Tuning a minibinder against a putative pre-16S rRNA nuclease

The target is a putative pre-16S rRNA nuclease from bacteria. Its site is mostly helical, with a hydrophobic strip bordered by acidic side chains and a loop bearing a tryptophan.

Target sequence: MQDNKTTNPPDSTDNKDAPKRGRILALDLGTKKVGIAVSDELQIAVRPVGTIKRASWKNFLKEVINYLAEYDAKALVLGLPLNSDGTESEMSTEARKIAGYFKLSLDIPVYLQDERVSTYQARGNLWKKGISGKKLEEIVDSEAAAIILEDFISVRNSQK

Starting minibinder, 77 residues: PSEAERGFVALVQRAFGVARRLIKNGRYRRALKVLSVLMEAIRKSPFKRNRGPYIRRVRSLQAEARRKLAIQEAAAQ

Predicted starting complex, target first:
């Protein structure tokens, strides 16, 4: 259907077709956990809603479907953690692969949002966390997802 | 530094990045919540390297967020 054009490099310029009304759900992908945020129906306010664990793809997809249904989301946004120079990182390549899987599995549009100025990426972050460390990770993950969604909406609005 | 300490440092730096973006975006209460949880994690951490600088940076961001929040709340009245 789509795709008579190019598979473009990292930065998405195709978010012009994003729904201008209805809730949008955003994901901040980590290797073990995913931060989640949601917009209101007018896309004015954005808030973190939690995290989910990345177990299997099937479990991950099921969790995402549950969130999409809970909020009646009309679009899904994934963060795209490019290197600072715009080249692909290991995680940005993973984000693109996962976005492709979502596009095949979901009947709503899926977008990628450039994260280069949003969050610091962590590699090998297996610090054995006490309660305070887990609490920090969870709030950081969900707030990072909210930032990704705010950036997506802001970029879309500037593309009139 | 051990793998565990590198993971802690990465999480701290990520938390600072998130807090700064929240402040830039005018989300001061949410930034203060992140900074509060970050301070607790720093103080309870077993890792002493850079602890003083981290605490000072948290305090600096808290002060900025509190000042801007007060201005924002005054303007909303």
């Amino acid at each position: 259907m789509q795709d008579n054009k190019t598979t473009n490099p990292p930065d998405s310029t195709d978010n012009k077709d994003a729904p201008k009304r209805g809730r949008i759900l955003a994901l901040d992908l980590g290797t073990k956990k995913v931060g989640i945020a949601v917009s209101d129906e007018l896309q004015i306010a954005v808030r973190p809603v939690g995290t989910i664990k990345r177990a299997s793809w099937k479990n991950f997809l099921k969790e995402v479907i549950n969130y999409l249904a809970e909020y009646d989301a009309k679009a899904l946004v994934l963060g795209l953690p490019l290197n600072s120079d715009g080249t692909e990182s290991e995680m940005s390549t993973e984000a693109r692969k996962i976005a492709g899987y979502f596009k095949l599995s979901l009947d709503i549009p899926v977008y990628l949002q450039d994260e280069r100025v949003s969050t610091y990426q962590a590699r090998g972050n297996l610090w054995k966390k006490g309660i305070s460390g887990k609490k920090l990770e969870e709030i950081v993950d969900s707030e990072a997802a909210a930032i990704i969604l705010e950036d997506f909406i802001s970029v879309r609005n500037s593309q009139k | 530094p051990s793998e565990a300490e590198r993971g802690f440092v990465a999480l701290v730096q990520r938390a600072f990045g998130v807090a700064r973006r929240l402040i830039k975006n005018g989300r001061y209460r949410r930034a203060l919540k992140v900074l509060s949880v970050l301070m607790e994690a720093i103080r309870k951490s077993p890792f002493k390297r850079n602890r003083g600088p981290y605490i000072r940076r948290v305090r600096s961001l808290q002060a900025e967020a509190r000042r801007k929040l007060a201005i924002q709340e005054a303007a909303a009245q």

The binder covers the site with two helices and nearby loops. Each mutant is built on the incumbent, the best design so far, and compared with it. All structures and outcomes here are computed predictions, untested by experiment.

The first mutant combines R21S and N25M in helix 1 with E40D in helix 2, and is predicted to be very harmful. Binder R21 originally pairs with target D151, N25 hydrogen-bonds to target E150, and E40 pairs with target K135. Serine and methionine probably serve that acidic edge poorly, though the mutant has no reliable placement to inspect.

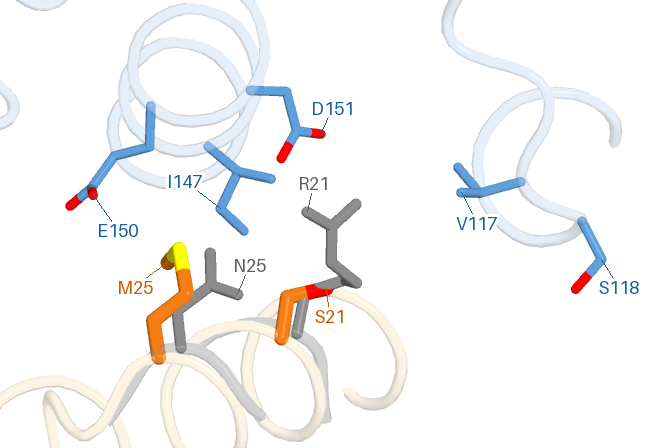
R21S and N25M near target I147, E150 and D151, with old side chains gray, new ones orange and target residues blue. Throughout, dashed lines are the polar contacts of just the one model drawn; the description keeps to bonds found in a majority of the models.

F8L with A41K is predicted to diminish binding sharply. In the incumbent, binder F8 rests on target W127, while A41 tucks against target S132 and L136. No dependable complex emerges. Losing the aromatic ring or forcing a long, charged chain beside leucine could be responsible.

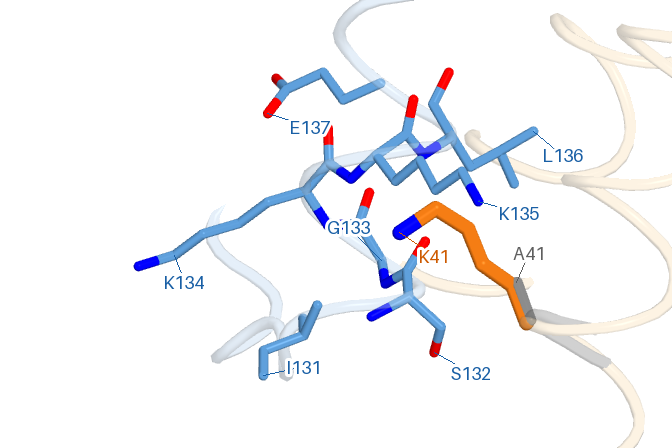
A41K laid onto the incumbent's pose, near target S132, G133 and L136.

Two tyrosines in helix 1, F8Y and L11Y, are predicted to be strongly harmful. Binder L11 normally nestles among target W127, L136 and E137, where a bulkier ring with a polar tip may not fit. The mutant's position is too uncertain to confirm this.

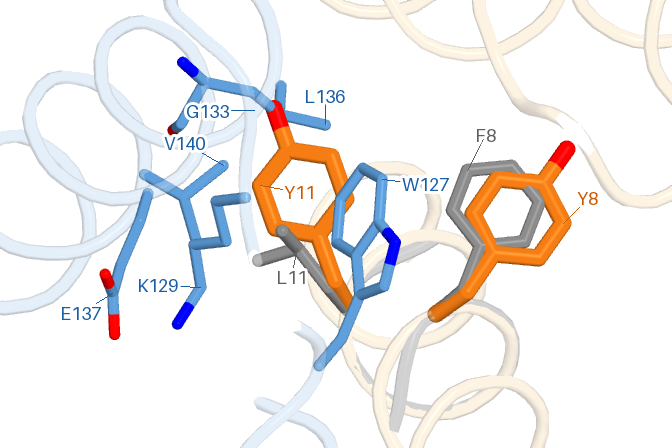
L11Y and F8Y laid onto the incumbent's pose, near target W127, L136 and E137.

Together, F8Y, R14K and G17S are predicted to boost binding greatly. Binder Y8 keeps the contact with target W127, which points to L11Y as the previous mutant's likely problem. Binder K14 retains arginine's salt bridges to target D28 and D141 and its packing against V140, and adds target S118. Binder S17 only grazes target V117. Lysine's compact tip may suit the acidic pair better, but no substitution is isolated. All three carry forward in the new incumbent.

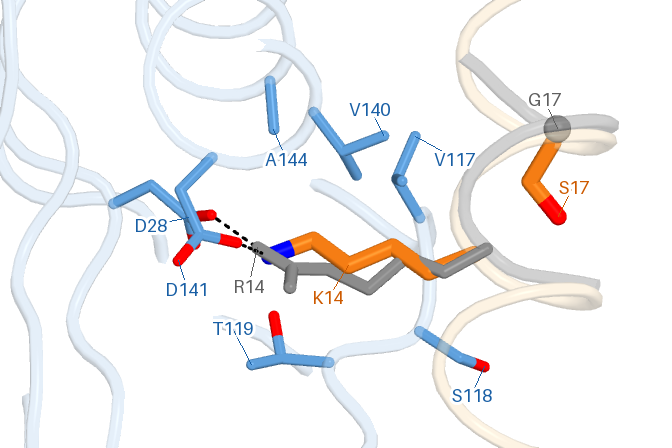
R14K and G17S near target D28, V117, S118 and D141.

The pairing of A10V and S45E is predicted to be harmful. Binder position 10 goes from brushing target Y120 to pressing against A122, while loop position 45 lets go of target W127. Valine may crowd the target's loop, though either change could carry the cost.

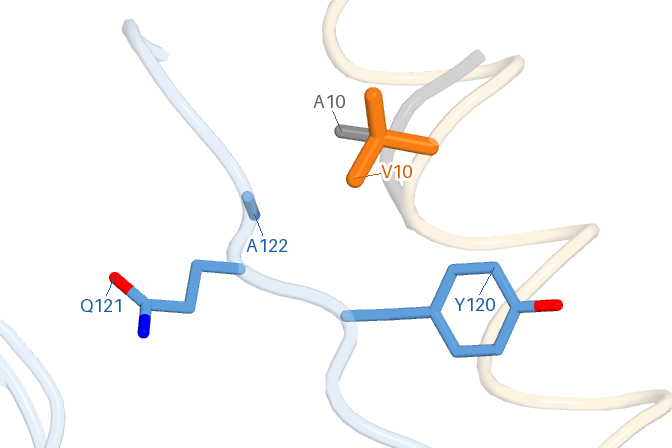
A10V beside target Y120, Q121 and A122.

With E3P, K14R and R21K in helix 1, binding is predicted to diminish steeply. Binder E3 is peripheral, but K14 bridges target D28 and D141, and R21 lies across target I147 to reach D151. Both positive charges survive, yet the binder finds no convincing position. Side-chain shape may matter as well as charge, or proline may disturb the helix's start.

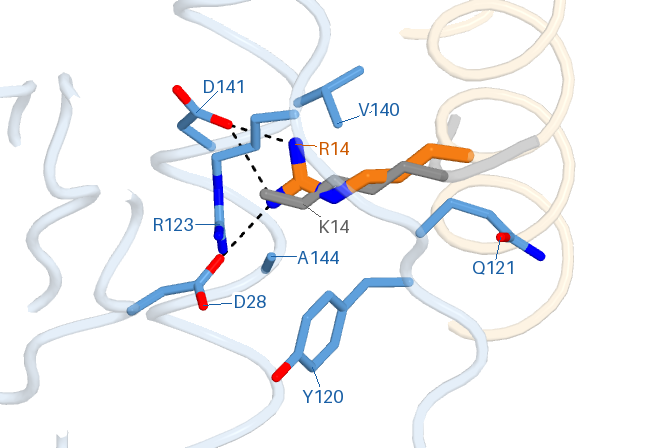
K14R near target D28, V140 and D141.

In helix 2, K33P and V37G are predicted to be harmless, with no gain to displace the incumbent. Both positions release target I139, and G37 merely skims target L136. Binder V34 and A41 also lose packing, while binder A15 picks up target L136. Proline and glycine usually weaken helices, and the contacts do not explain this tolerance.

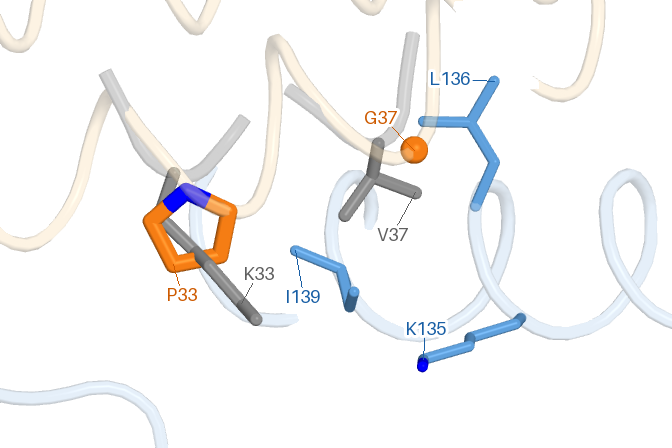
V37G and K33P facing target K135, L136 and I139.

A mutant carrying Y8A, K14Y and R21W is predicted to be severely harmful. It removes the ring that meets target W127 and the charges that pair with target D28, D141 and D151. Aromatic side chains cannot replace salt bridges, which may be why no credible binding arrangement appears.

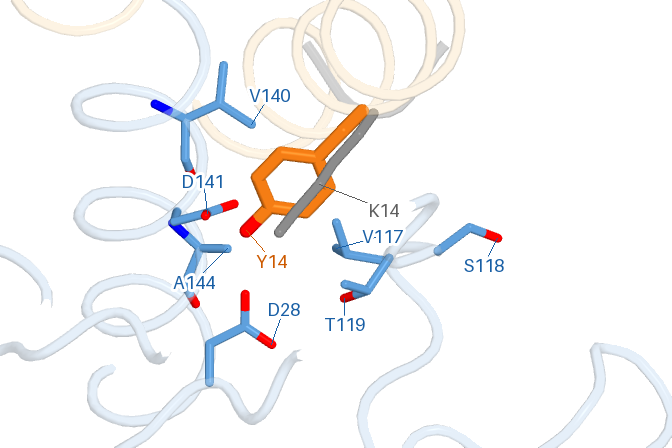
K14Y laid onto the incumbent's pose, near target D28, V140 and D141.

S17M plus A41N is predicted to leave binding about the same, so neither is kept. Binder M17 now lies against target V117, and N41 hydrogen-bonds to the backbone of target G133 while staying on L136. Meanwhile, binder S45 and P46 come off target W127, perhaps offsetting those gains.

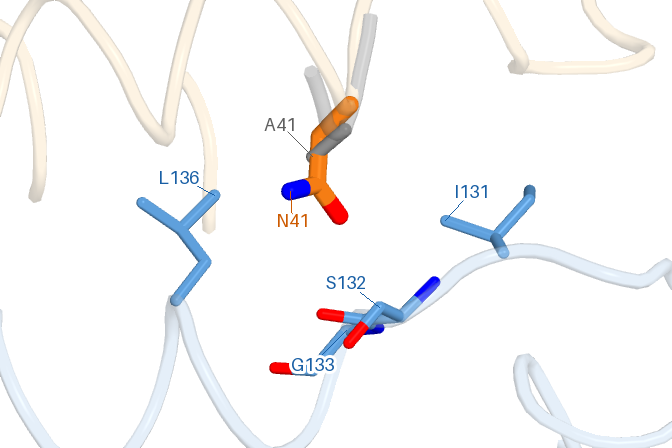
A41N near target S132, G133 and L136.

Substituting A10F and L11R is predicted to diminish binding. Binder F10 spreads over target Y120, Q121 and A122, while R11 trades packing against target L136 for salt bridges to E137 and D141. Binder L22 also loses target I147, and binder P46 loses target W127. The new contacts apparently fail to repay the lost hydrophobic packing.

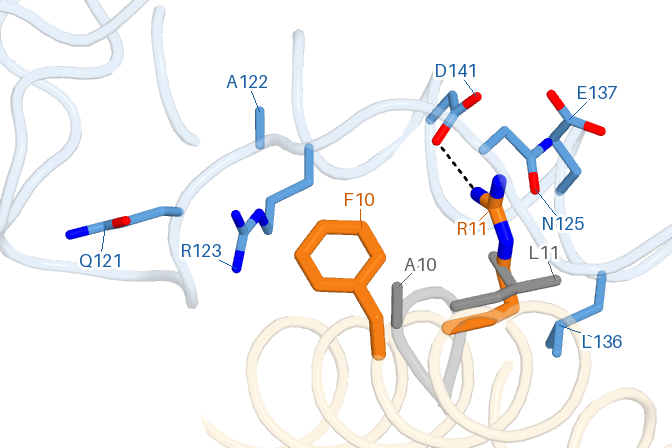
L11R and A10F near target Q121, A122, L136, E137 and D141.

The combination of A15M, R30K and V37I is predicted to be very harmful, and its placement is unresolved. In the incumbent, binder R30 both pairs with target E143 and hydrogen-bonds to the backbone of target V46, a double role that lysine may struggle to fill. Enlarging binder A15 and V37 could also crowd target L136.

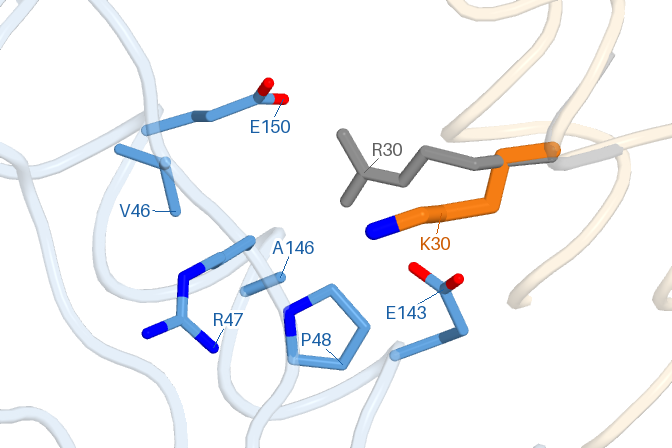
R30K laid onto the incumbent's pose, near target V46 and E143.

For L11P, K14L and L22R, the prediction is greatly diminished binding, with no trustworthy complex. Proline may kink helix 1 where it meets target L136, and leucine cannot pair with target D28 and D141. Binder L22, which lies against target E143 and I147, also gives up its hydrophobic character.

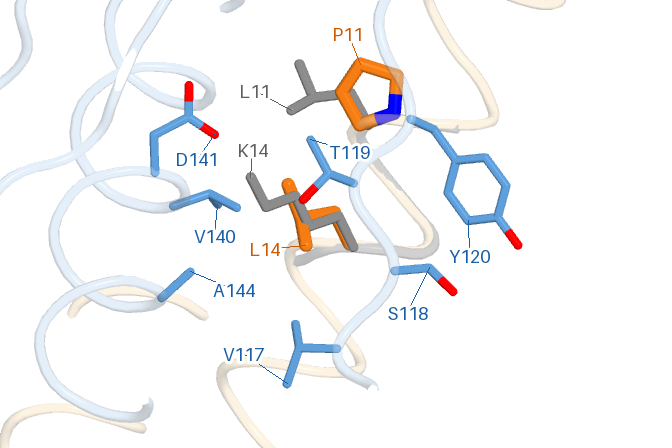
K14L and L11P laid onto the incumbent's pose, near target S118, V140 and D141.

A15P, E40A and F47H are predicted to be harmless but no better, and the incumbent stays. Binder P15 fits against target L136 and V140, although binder L11 loses target L136 and E137. E40A gives up only glancing contacts, and binder H47 keeps a ring on target W127. Gains and losses seem to balance.

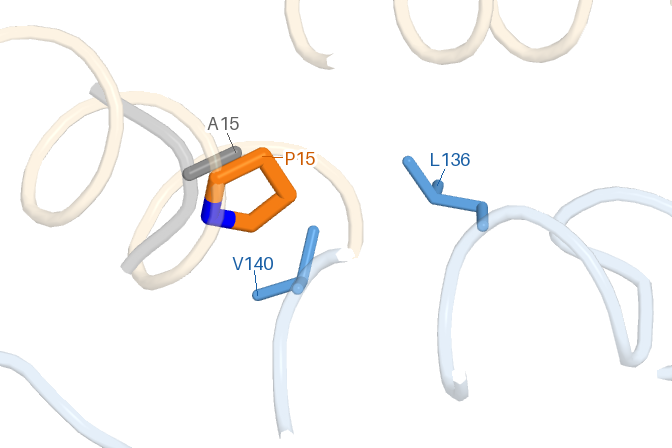
A15P beside target L136 and V140.

Q13N with F47Y is predicted to be helpful, and both enter the incumbent. The shorter binder N13 withdraws from target Y120. In the binder's loop, Y47 stays on target W127 as S45 and P46 leave it. Tyrosine may sit better against the tryptophan, but the contacts offer no clear reason for the gain.

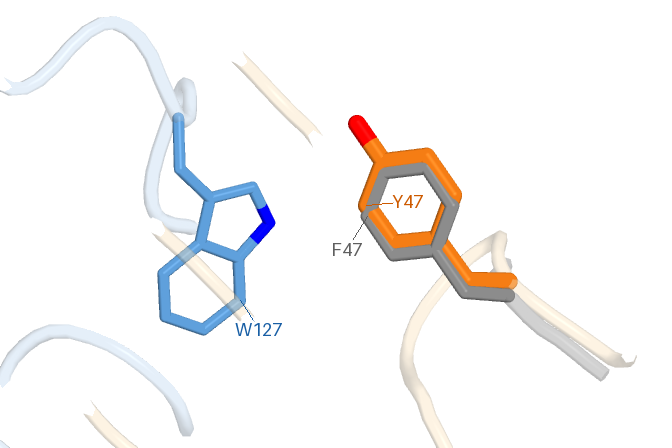
F47Y beside target W127.

Introducing A4W and A41S is predicted to diminish binding substantially. Where binder A4 only grazes the target's loop, W4 leans on target W127 and K128. Binder L11 loses target W127, however, and binder positions 40 and 41 both lose target S132. The large ring may displace existing packing, though serine could contribute.

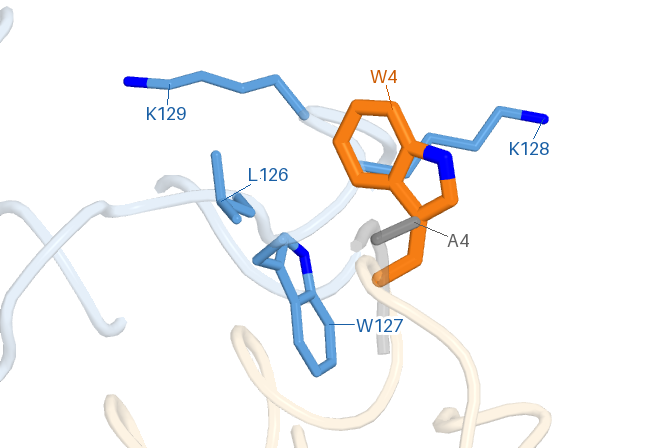
A4W near target L126, W127 and K128.

K14R alongside R27H is predicted to be strongly harmful. Binder R14 still bridges target D28 and D141, while loop residue H27 replaces a salt bridge to target E150 with a hydrogen bond. Mostly neutral histidine is plausibly a poorer partner for glutamate. Arginine may share the blame, since both mutants restoring it at position 14 fare badly.

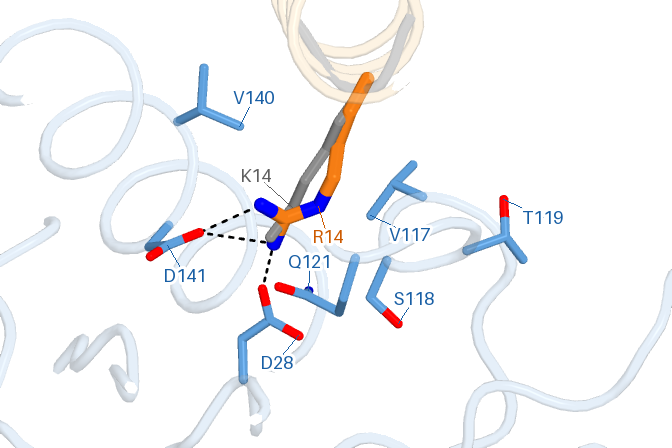
K14R near target D28, S118, V140 and D141.

The best design overall carries F8Y, Q13N, R14K, G17S and F47Y. Its interface is modelled with confidence, and it is predicted to bind far better than the start.

Final sequence: PSEAERGYVALVNKAFSVARRLIKNGRYRRALKVLSVLMEAIRKSPYKRNRGPYIRRVRSLQAEARRKLAIQEAAAQ

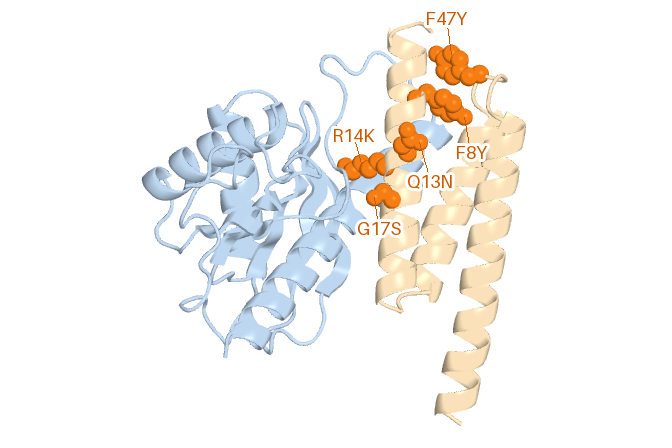
The final complex, with the target pale blue, the binder pale orange and side chains that differ from the start as orange spheres.

The predictions favor a binder that meets the target's acids with positive charges: K14 for target D28 and D141, R21 for target D151, R27 for target E150, and R30 for target E143. They favor hydrophobic side chains in between, with binder L11 and L38 on target L136, and binder V18 and L22 on target I147. Target W127 appears best served by aromatic rings at binder positions 8 and 47, both tyrosine in the best design. Binder positions 17, 33 and 37 look more forgiving.

Because substitutions always come in groups, each individual preference is an inference. On that basis, the predictions favor keeping binder positions 4 and 10 small and leucine at 11. They argue against removing the positive charges that face the target's acids, or treating lysine and arginine as interchangeable there.